Designing a minibinder against a DUF4488 domain-containing protein

The surface covered by the starting binder lies on a DUF4488 domain-containing protein from Flavobacteriales. It is a largely hydrophobic patch formed by strands, a helix and neighbouring loops, with polar side chains scattered through it. The 80-residue minibinder meets it mainly with helix 3, helped by helix 2.

Target sequence: MKKTIYFFTILLITLSSCSSDNDSSLNSKILINPPNWIQGKWLLEGGSAVGESGWSFTNNDFIIILANTEMSQRELFESLLNNGGEVSTSDVSTENSYSVTLNSPQGITVIYSFTKVSNTKITWDRISNSIYNKQ

Starting binder sequence: EDIREFIEKLREAMKRVKDILAEADFKDEEARKVLEAYLRIAMSIIKKGEVNAEELNAVDMADQQITLYYQKYLFEKKKQ

In silico complex, binder last:
Amino acid sequence: MKKTIYFFTILLITLSSCSSDNDSSLNSKILINPPNWIQGKWLLEGGSAVGESGWSFTNNDFIIILANTEMSQRELFESLLNNGGEVSTSDVSTENSYSVTLNSPQGITVIYSFTKVSNTKITWDRISNSIYNKQ
Amino acid sequence: EDIREFIEKLREAMKRVKDILAEADFKDEEARKVLEAYLRIAMSIIKKGEVNAEELNAVDMADQQITLYYQKYLFEKKKQ
């Protein structure tokens, strides 16, 4: 059921005439549901030039940690949606991978993809030799 | 590993960051901290003409967020 619902909600363009702050009837425009194995806080092995760098995942959010600052992607996209932006998110997970797609206003798409290395290490696929350690 | 191409990309991203930060009603304090940190690191890389692994990772992580915040900036500017 959840997988089928994800496909329906991707076509949110047909709902652009509605300015509702809470549009959950046939879709979930903000679909961020990290699997259990990636939930937690993961920090860059070796450190960063700007303080803490890494990722935090909850059961419903993807959070980017940079310069000791947490940037919730759910909060960002819910804010855009509440202000009338034509945005959406979707994600896909397996036992060993997690990918989240962020569709911004103006049609630009950003994708974050992660691969499980072990129970305590993941990589960010954009920098495939990067290692983030579970805290 | 073409440092000149890398620096050119930094300058393009810095221009977008400066546009975001100059917006009179920009109020996202978390984003501001990250974008300002990016400008400091990018300027340091440009000035010394080289990048270390820690700086490269920070820039690569910020790049996708700069893209998203720039799209937000363009969207909000269209509403004005």

All structures and effects described here come from computation, with none measured in an experiment. Every substitution is in the binder, and each mutant is built from and compared with the running best, initially the starting design.

1. What do Asp60Glu and Leu68Met, both in helix 3, do? Result: They are predicted to weaken binding and are dropped. Glu60 adds a salt bridge to target Arg126, and Met68 keeps the leucine's partners while reaching target Ser104. However, binder Tyr69 loses target Leu76, which may outweigh those gains.

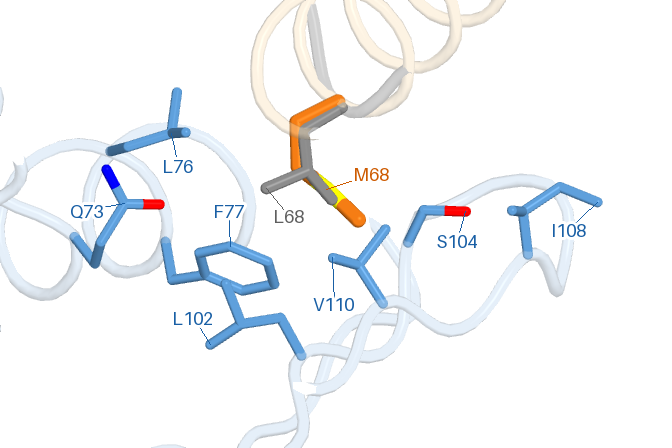
Leu68Met, with the old side chain in gray, the new one in orange and target residues, including Phe77, Leu102 and Val110, in blue. Dashes in these pictures mark polar contacts in a single prediction; the text counts only contacts that most of the models share.

2. How do Asn57Gln and Tyr69Phe in helix 3 fare? Result: Binding is predicted to weaken greatly, so the starting design stays. Gln57 keeps the hydrogen bond to target Tyr132, and Phe69, lacking the hydroxyl, lies against target Met71 and Leu76. The binder shifts, though, and its Val34 and Met61 leave target Leu66, a possible cost in hydrophobic burial.

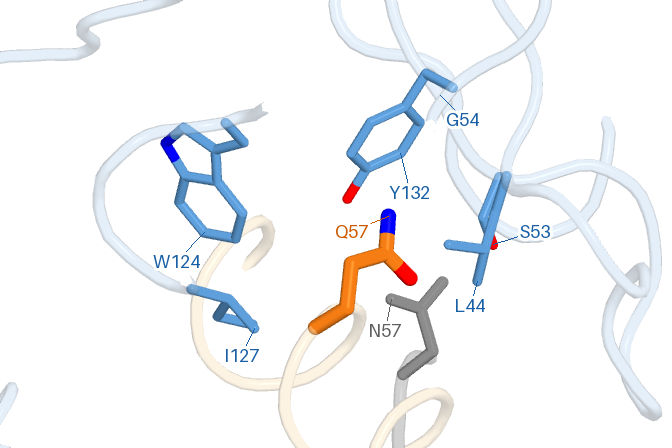
Asn57Gln beside target Leu44, Ile127 and Tyr132.

3. What follows from Ala58Leu and Lys79Asn in helix 3? Result: The pair is predicted to strengthen binding and gives the new running best. Ala58 rested on target Val50, whereas Leu58 only grazes target Ser53 and Leu66. Asn79 keeps the hydrogen bond to the backbone of target Asn83 and also bonds to its side chain. The binder repositions, bringing its helix 1 residues Phe6, Lys9 and Leu10 onto target Phe7, which may matter as much as either local change.

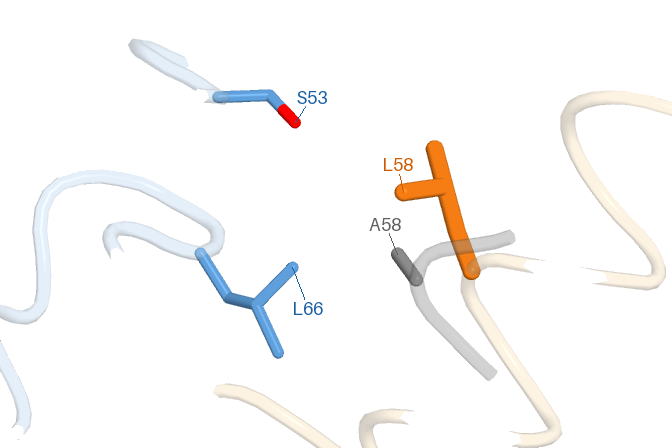
Ala58Leu near target Ser53 and Leu66, with the old binder laid onto the new pose.

4. What happens with Ala37Ser and Ile41Arg in helix 2? Result: They are predicted to weaken binding sharply and are discarded. Ser37 settles against target Thr69, while Arg41 trades packing on target Ala67 for hydrogen bonds to target Ser48 and Ser53. Helix 1 loses target Phe7, and the new polar bonds may not repay that loss.

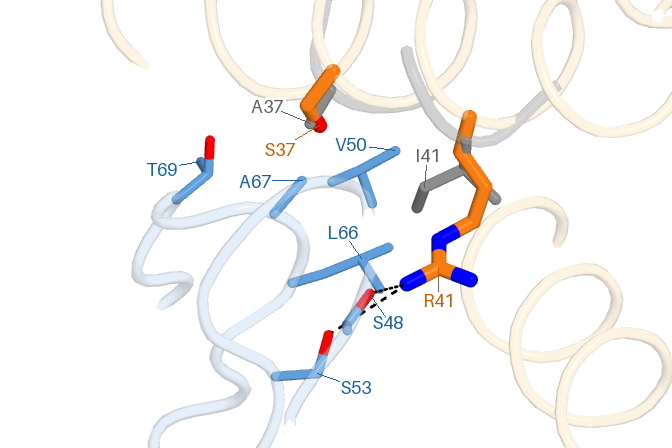
Ile41Arg and Ala37Ser with target Ser48, Ser53, Ala67 and Thr69.

5. How does Ile41Leu in helix 2 combine with Asn57Gln? Result: This mutant is predicted to strengthen binding and becomes the running best. Position 41 moves from target Ala67 to Leu66, plausibly a better hydrophobic match. Gln57 stays against target Trp124, Arg126 and Ile127 but lacks the asparagine's hydrogen bond to Arg126. Asn57Gln also appeared in mutant 2, so its own contribution is unclear.

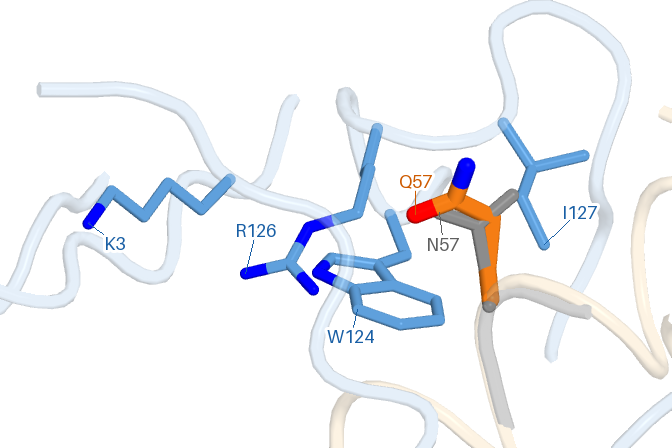
Asn57Gln beside target Trp124, Arg126 and Ile127.

6. What is the effect of Ala37Val with Leu68Met? Result: Binding is predicted to weaken greatly, and neither is kept. The bulkier Val37 meets target Val50 and Ala67, where alanine made only glancing contact, and Met68 exchanges target Leu76 for Val110. The binder moves, and its Arg16 loses a hydrogen bond to the backbone of target Phe8. A branched side chain at 37 may alter how the helices sit.

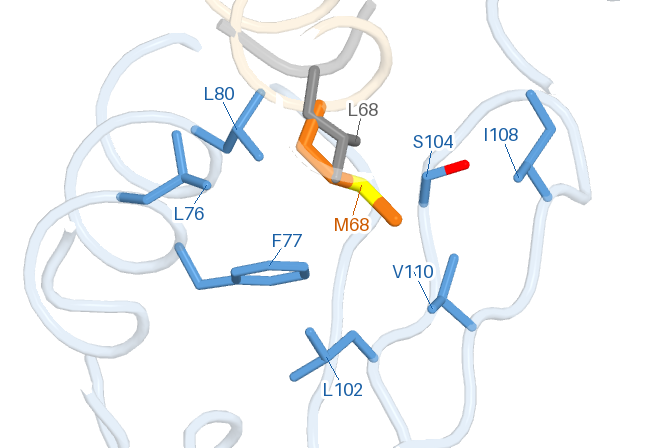
Leu68Met among target Leu76, Phe77, Ser104 and Val110.

7. And Ala37Val with Asp60Glu? Result: These too are predicted to weaken binding greatly and are dropped. Val37 touches target Ala67, and Glu60 keeps the salt bridge to target Arg126 while reaching target Trp124. Again the binder shifts, and its Arg16 hydrogen bond and Ile20 packing with target Phe8 are lost. This casts suspicion on the shared valine without isolating it.

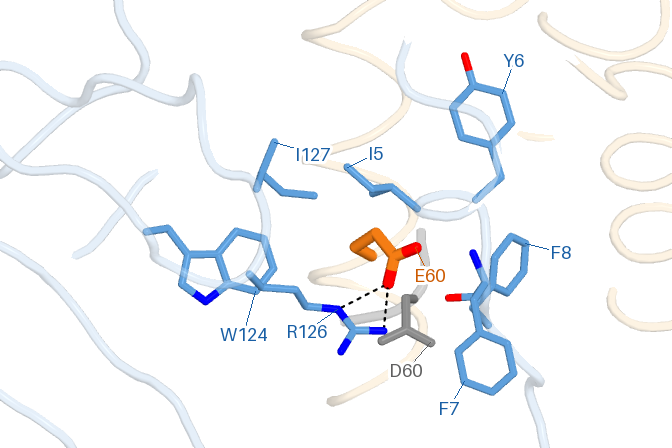
Asp60Glu near target Trp124, Arg126 and Ile127.

8. What comes of Lys33Arg in helix 2 and Tyr69Leu in helix 3? Result: A large weakening of binding is predicted, so the running best stands. Arg33 gains a hydrogen bond to target Thr69, but Leu69 only brushes target Met71 and Leu76, which the tyrosine covered, and the pose changes. Leucine may be too short to replace the ring.

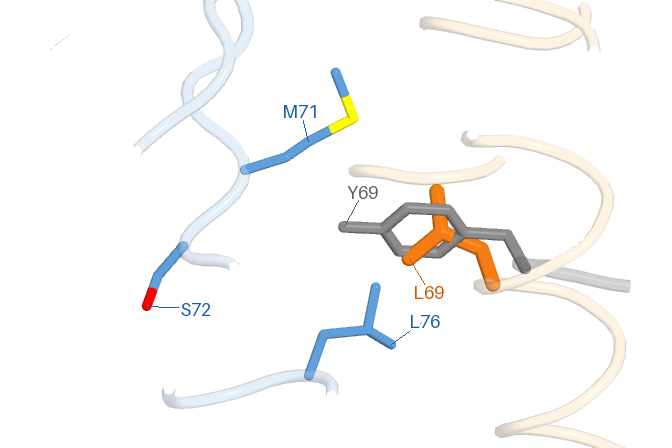
Tyr69Leu beside target Met71, Ser72 and Leu76.

9. What about Lys33His with Leu68Met? Result: Predicted binding is about the same, and neither is adopted. His33 skims target Thr69 as lysine did, and Met68 retains target Leu76, Phe77 and Ser104. Methionine seems a tolerable stand-in for leucine, which points toward the accompanying substitutions in mutants 1 and 6.

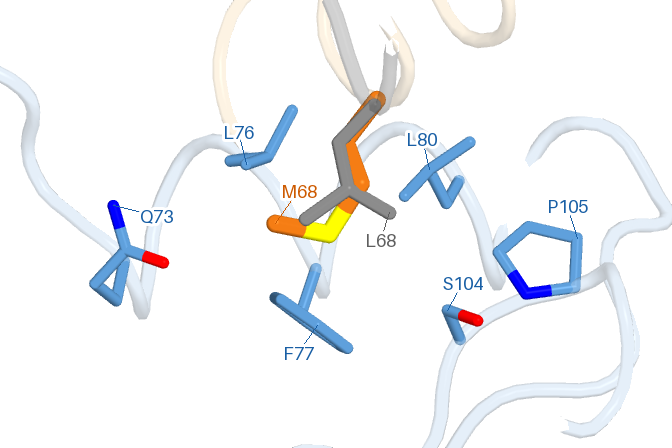
Leu68Met with target Leu76, Phe77 and Ser104.

10. How do Asp60Ser and Tyr70Asn in helix 3 affect the design? Result: They are predicted to weaken binding severely and are set aside. Ser60 gives up the salt bridge to target Arg126, and Asn70 loses the ring's packing on target Phe8 and Ile10. Neither smaller side chain finds a lasting partner, so either loss could be responsible.

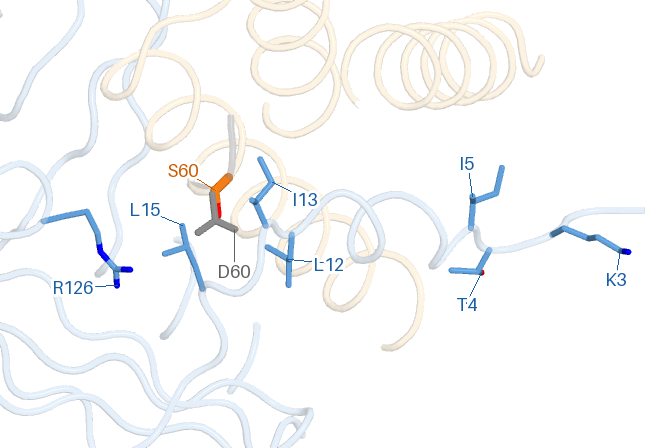
Asp60Ser with target Lys3, Ile5 and Arg126.

11. What do Asp63Tyr and Leu74Asn in helix 3 bring? Result: The pair is predicted to weaken binding and is not kept. Position 63 leaves target Tyr6 and Phe7 for Thr9 and Leu11, while position 74 has no stable contact before or after. The binder shifts, and its Arg16 and Arg40 lose hydrogen bonds to target Phe8 and Thr69 respectively, perhaps the price of accommodating the ring.

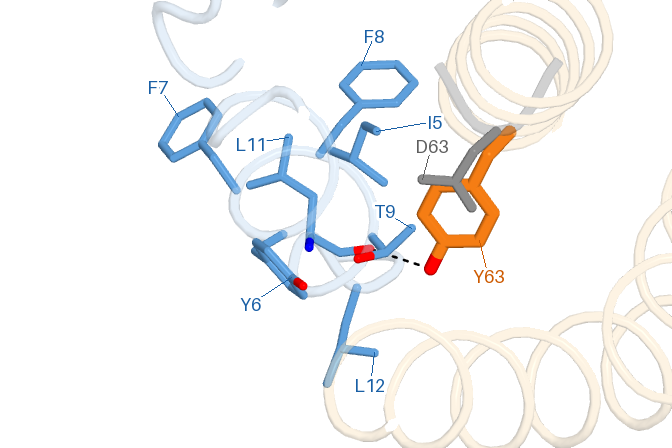
Asp63Tyr near target Tyr6, Phe7, Thr9 and Leu11.

12. Where do Glu54Gln and Lys78Met, at opposite ends of helix 3, lead? Result: They are predicted to leave binding essentially unchanged, and the running best stays. Gln54 adds target Leu44 to its contact with Ile127, and Met78 reaches target Ile13 and Leu15. Helix 1 contacts lost at target Phe7 and Phe8 may cancel the extra packing.

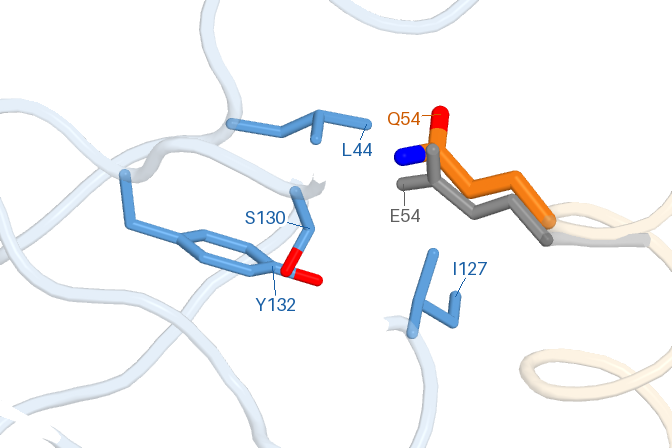
Glu54Gln beside target Leu44, Ile127 and Tyr132.

13. What happens with Arg16Pro in helix 1 and Glu54His in helix 3? Result: Little change in binding is predicted, and neither is carried forward. Pro16 still touches target Phe8 but cannot donate the arginine's hydrogen bond. His54 gains packing on target Leu44 and a hydrogen bond to target Tyr132, possibly an even trade.

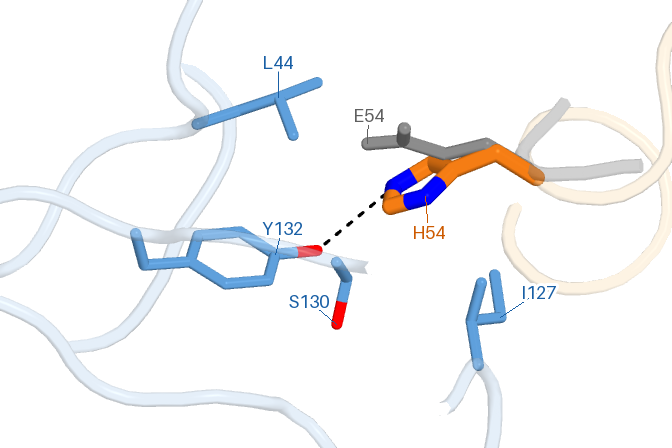
Glu54His with target Leu44, Ile127 and Tyr132.

14. How do Gln65Ile and Tyr69Leu, a turn apart on helix 3, fare? Result: They are predicted to weaken binding greatly and are discarded. Ile65 keeps target Ile64 and Met71 and adds Leu66, but cannot hydrogen-bond to target Gln73. Leu69 loses target Leu76, and the binder moves. Added hydrophobic contact apparently does not make up for the amide and the ring together.

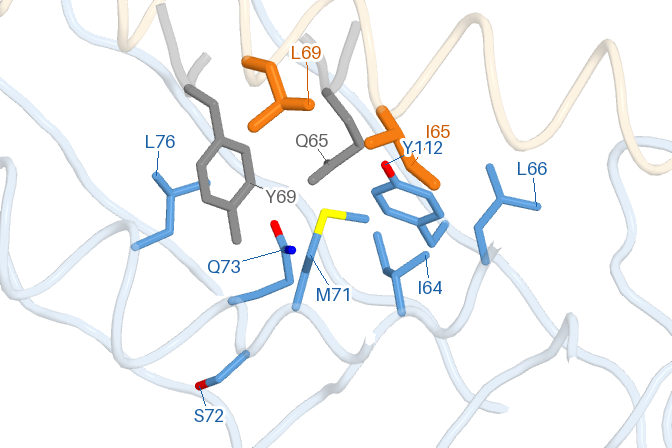
Gln65Ile and Tyr69Leu among target Ile64, Met71, Gln73 and Leu76.

15. What follows from Ile20Gln in helix 1 and Glu76Asp in helix 3? Result: Binding is predicted to weaken, so both are dropped. The polar Gln20 lets go of target Phe8, and the shorter Asp76 hydrogen-bonds to target Asn83 instead of Ser79 as the binder shifts. Reduced cover of the phenylalanine is a plausible cause.

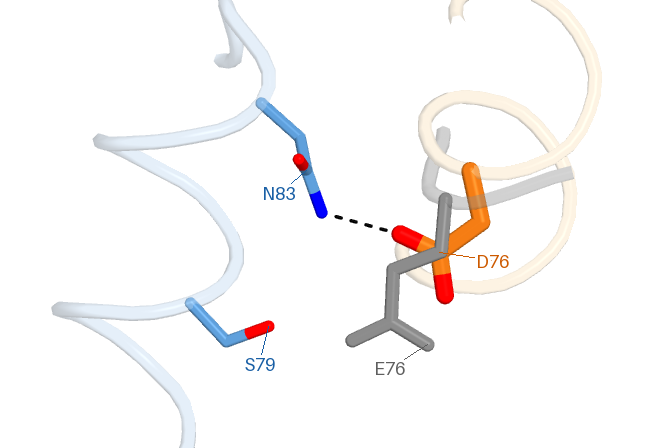
Glu76Asp beside target Ser79 and Asn83.

16. What is the effect of Gln65His and Thr67Phe in helix 3? Result: They are predicted to weaken binding drastically and are not kept. Previously, Gln65 hydrogen-bonded to target Gln73 and Thr67 lightly touched target Phe8. The mutant cannot be placed reliably on the target, so its contacts offer no explanation.

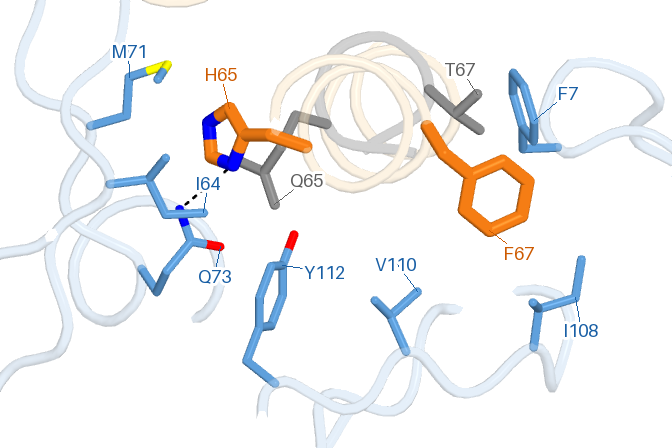
Gln65His and Thr67Phe with target Phe7, Ile64, Met71 and Gln73.

17. What about lengthening two helix 3 side chains with Asp63Glu and Asn79Gln? Result: Predicted binding stays roughly level, and the running best is retained. Glu63 leaves target Tyr6 and Phe7 to hydrogen-bond with target Thr4. Gln79 preserves the bond to the backbone of target Asn83, so both sites appear to accept the extra length.

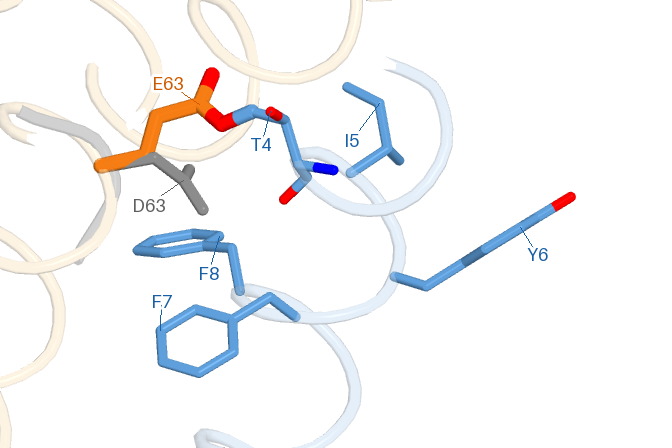
Asp63Glu near target Thr4, Tyr6 and Phe7.

18. How does Arg16Tyr in helix 1 combine with Gln57Glu in helix 3? Result: No clear change in binding is predicted, and neither is adopted. Glu57 keeps the glutamine's packing and adds a salt bridge to target Arg126. Tyr16 loses target Phe8, as do binder Ile20, Ile66 and Tyr70, which may offset the new charge pair.

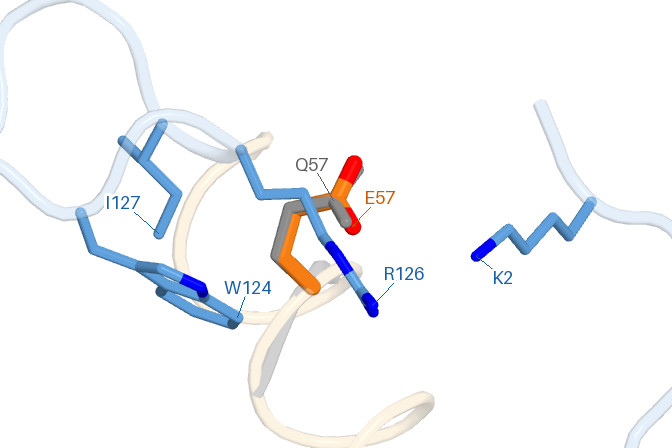
Gln57Glu beside target Trp124, Arg126 and Ile127.

The overall best design is mutant 5, which carries Ile41Leu, Asn57Gln, Ala58Leu and Lys79Asn. It is predicted to bind more strongly than the starting design, and its interface is modelled with confidence.

Final binder sequence: EDIREFIEKLREAMKRVKDILAEADFKDEEARKVLEAYLRLAMSIIKKGEVNAEELQLVDMADQQITLYYQKYLFEKKNQ

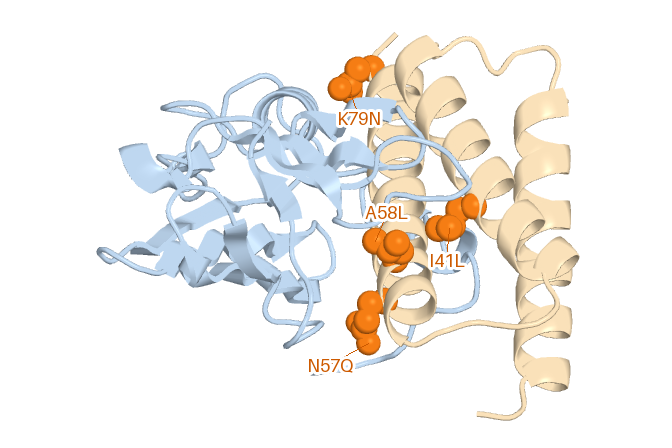
The whole final complex, with the target in pale blue, the binder in pale orange and the side chains that differ from the start as orange spheres.

What does this target want from a binder? The predictions favor a helix 3 with a hydrophobic face: Met61 against target Trp55, Ile64, Tyr112 and Trp124, leucine or methionine at 68 against target Leu76 and Phe77, Tyr69 over target Met71 and Leu76, and Phe75 against target Leu80 and Pro105. They also favor matched polar partners, with binder Asp60 paired to target Arg126, binder Gln65 to target Gln73, and an amide at 79 to target Asn83. Support comes from binder Leu41 on target Leu66, binder Gln57 on target Trp124 and Ile127, and helix 1 and binder Tyr70 around the target loop bearing Phe7 and Phe8. Binder Leu58 belongs to the favored combination despite making little contact.

The predictions disfavor mutants that enlarge binder Ala37, replace Asp60, Gln65 or Tyr69, or put polar side chains in place of those at 20, 41 or 70, while position 54 appears more permissive. Because the substitutions came in pairs, these preferences are inferences. Overall, the predictions favor preserving the packing and polar pairs across the whole interface, since a new local contact often comes with losses elsewhere.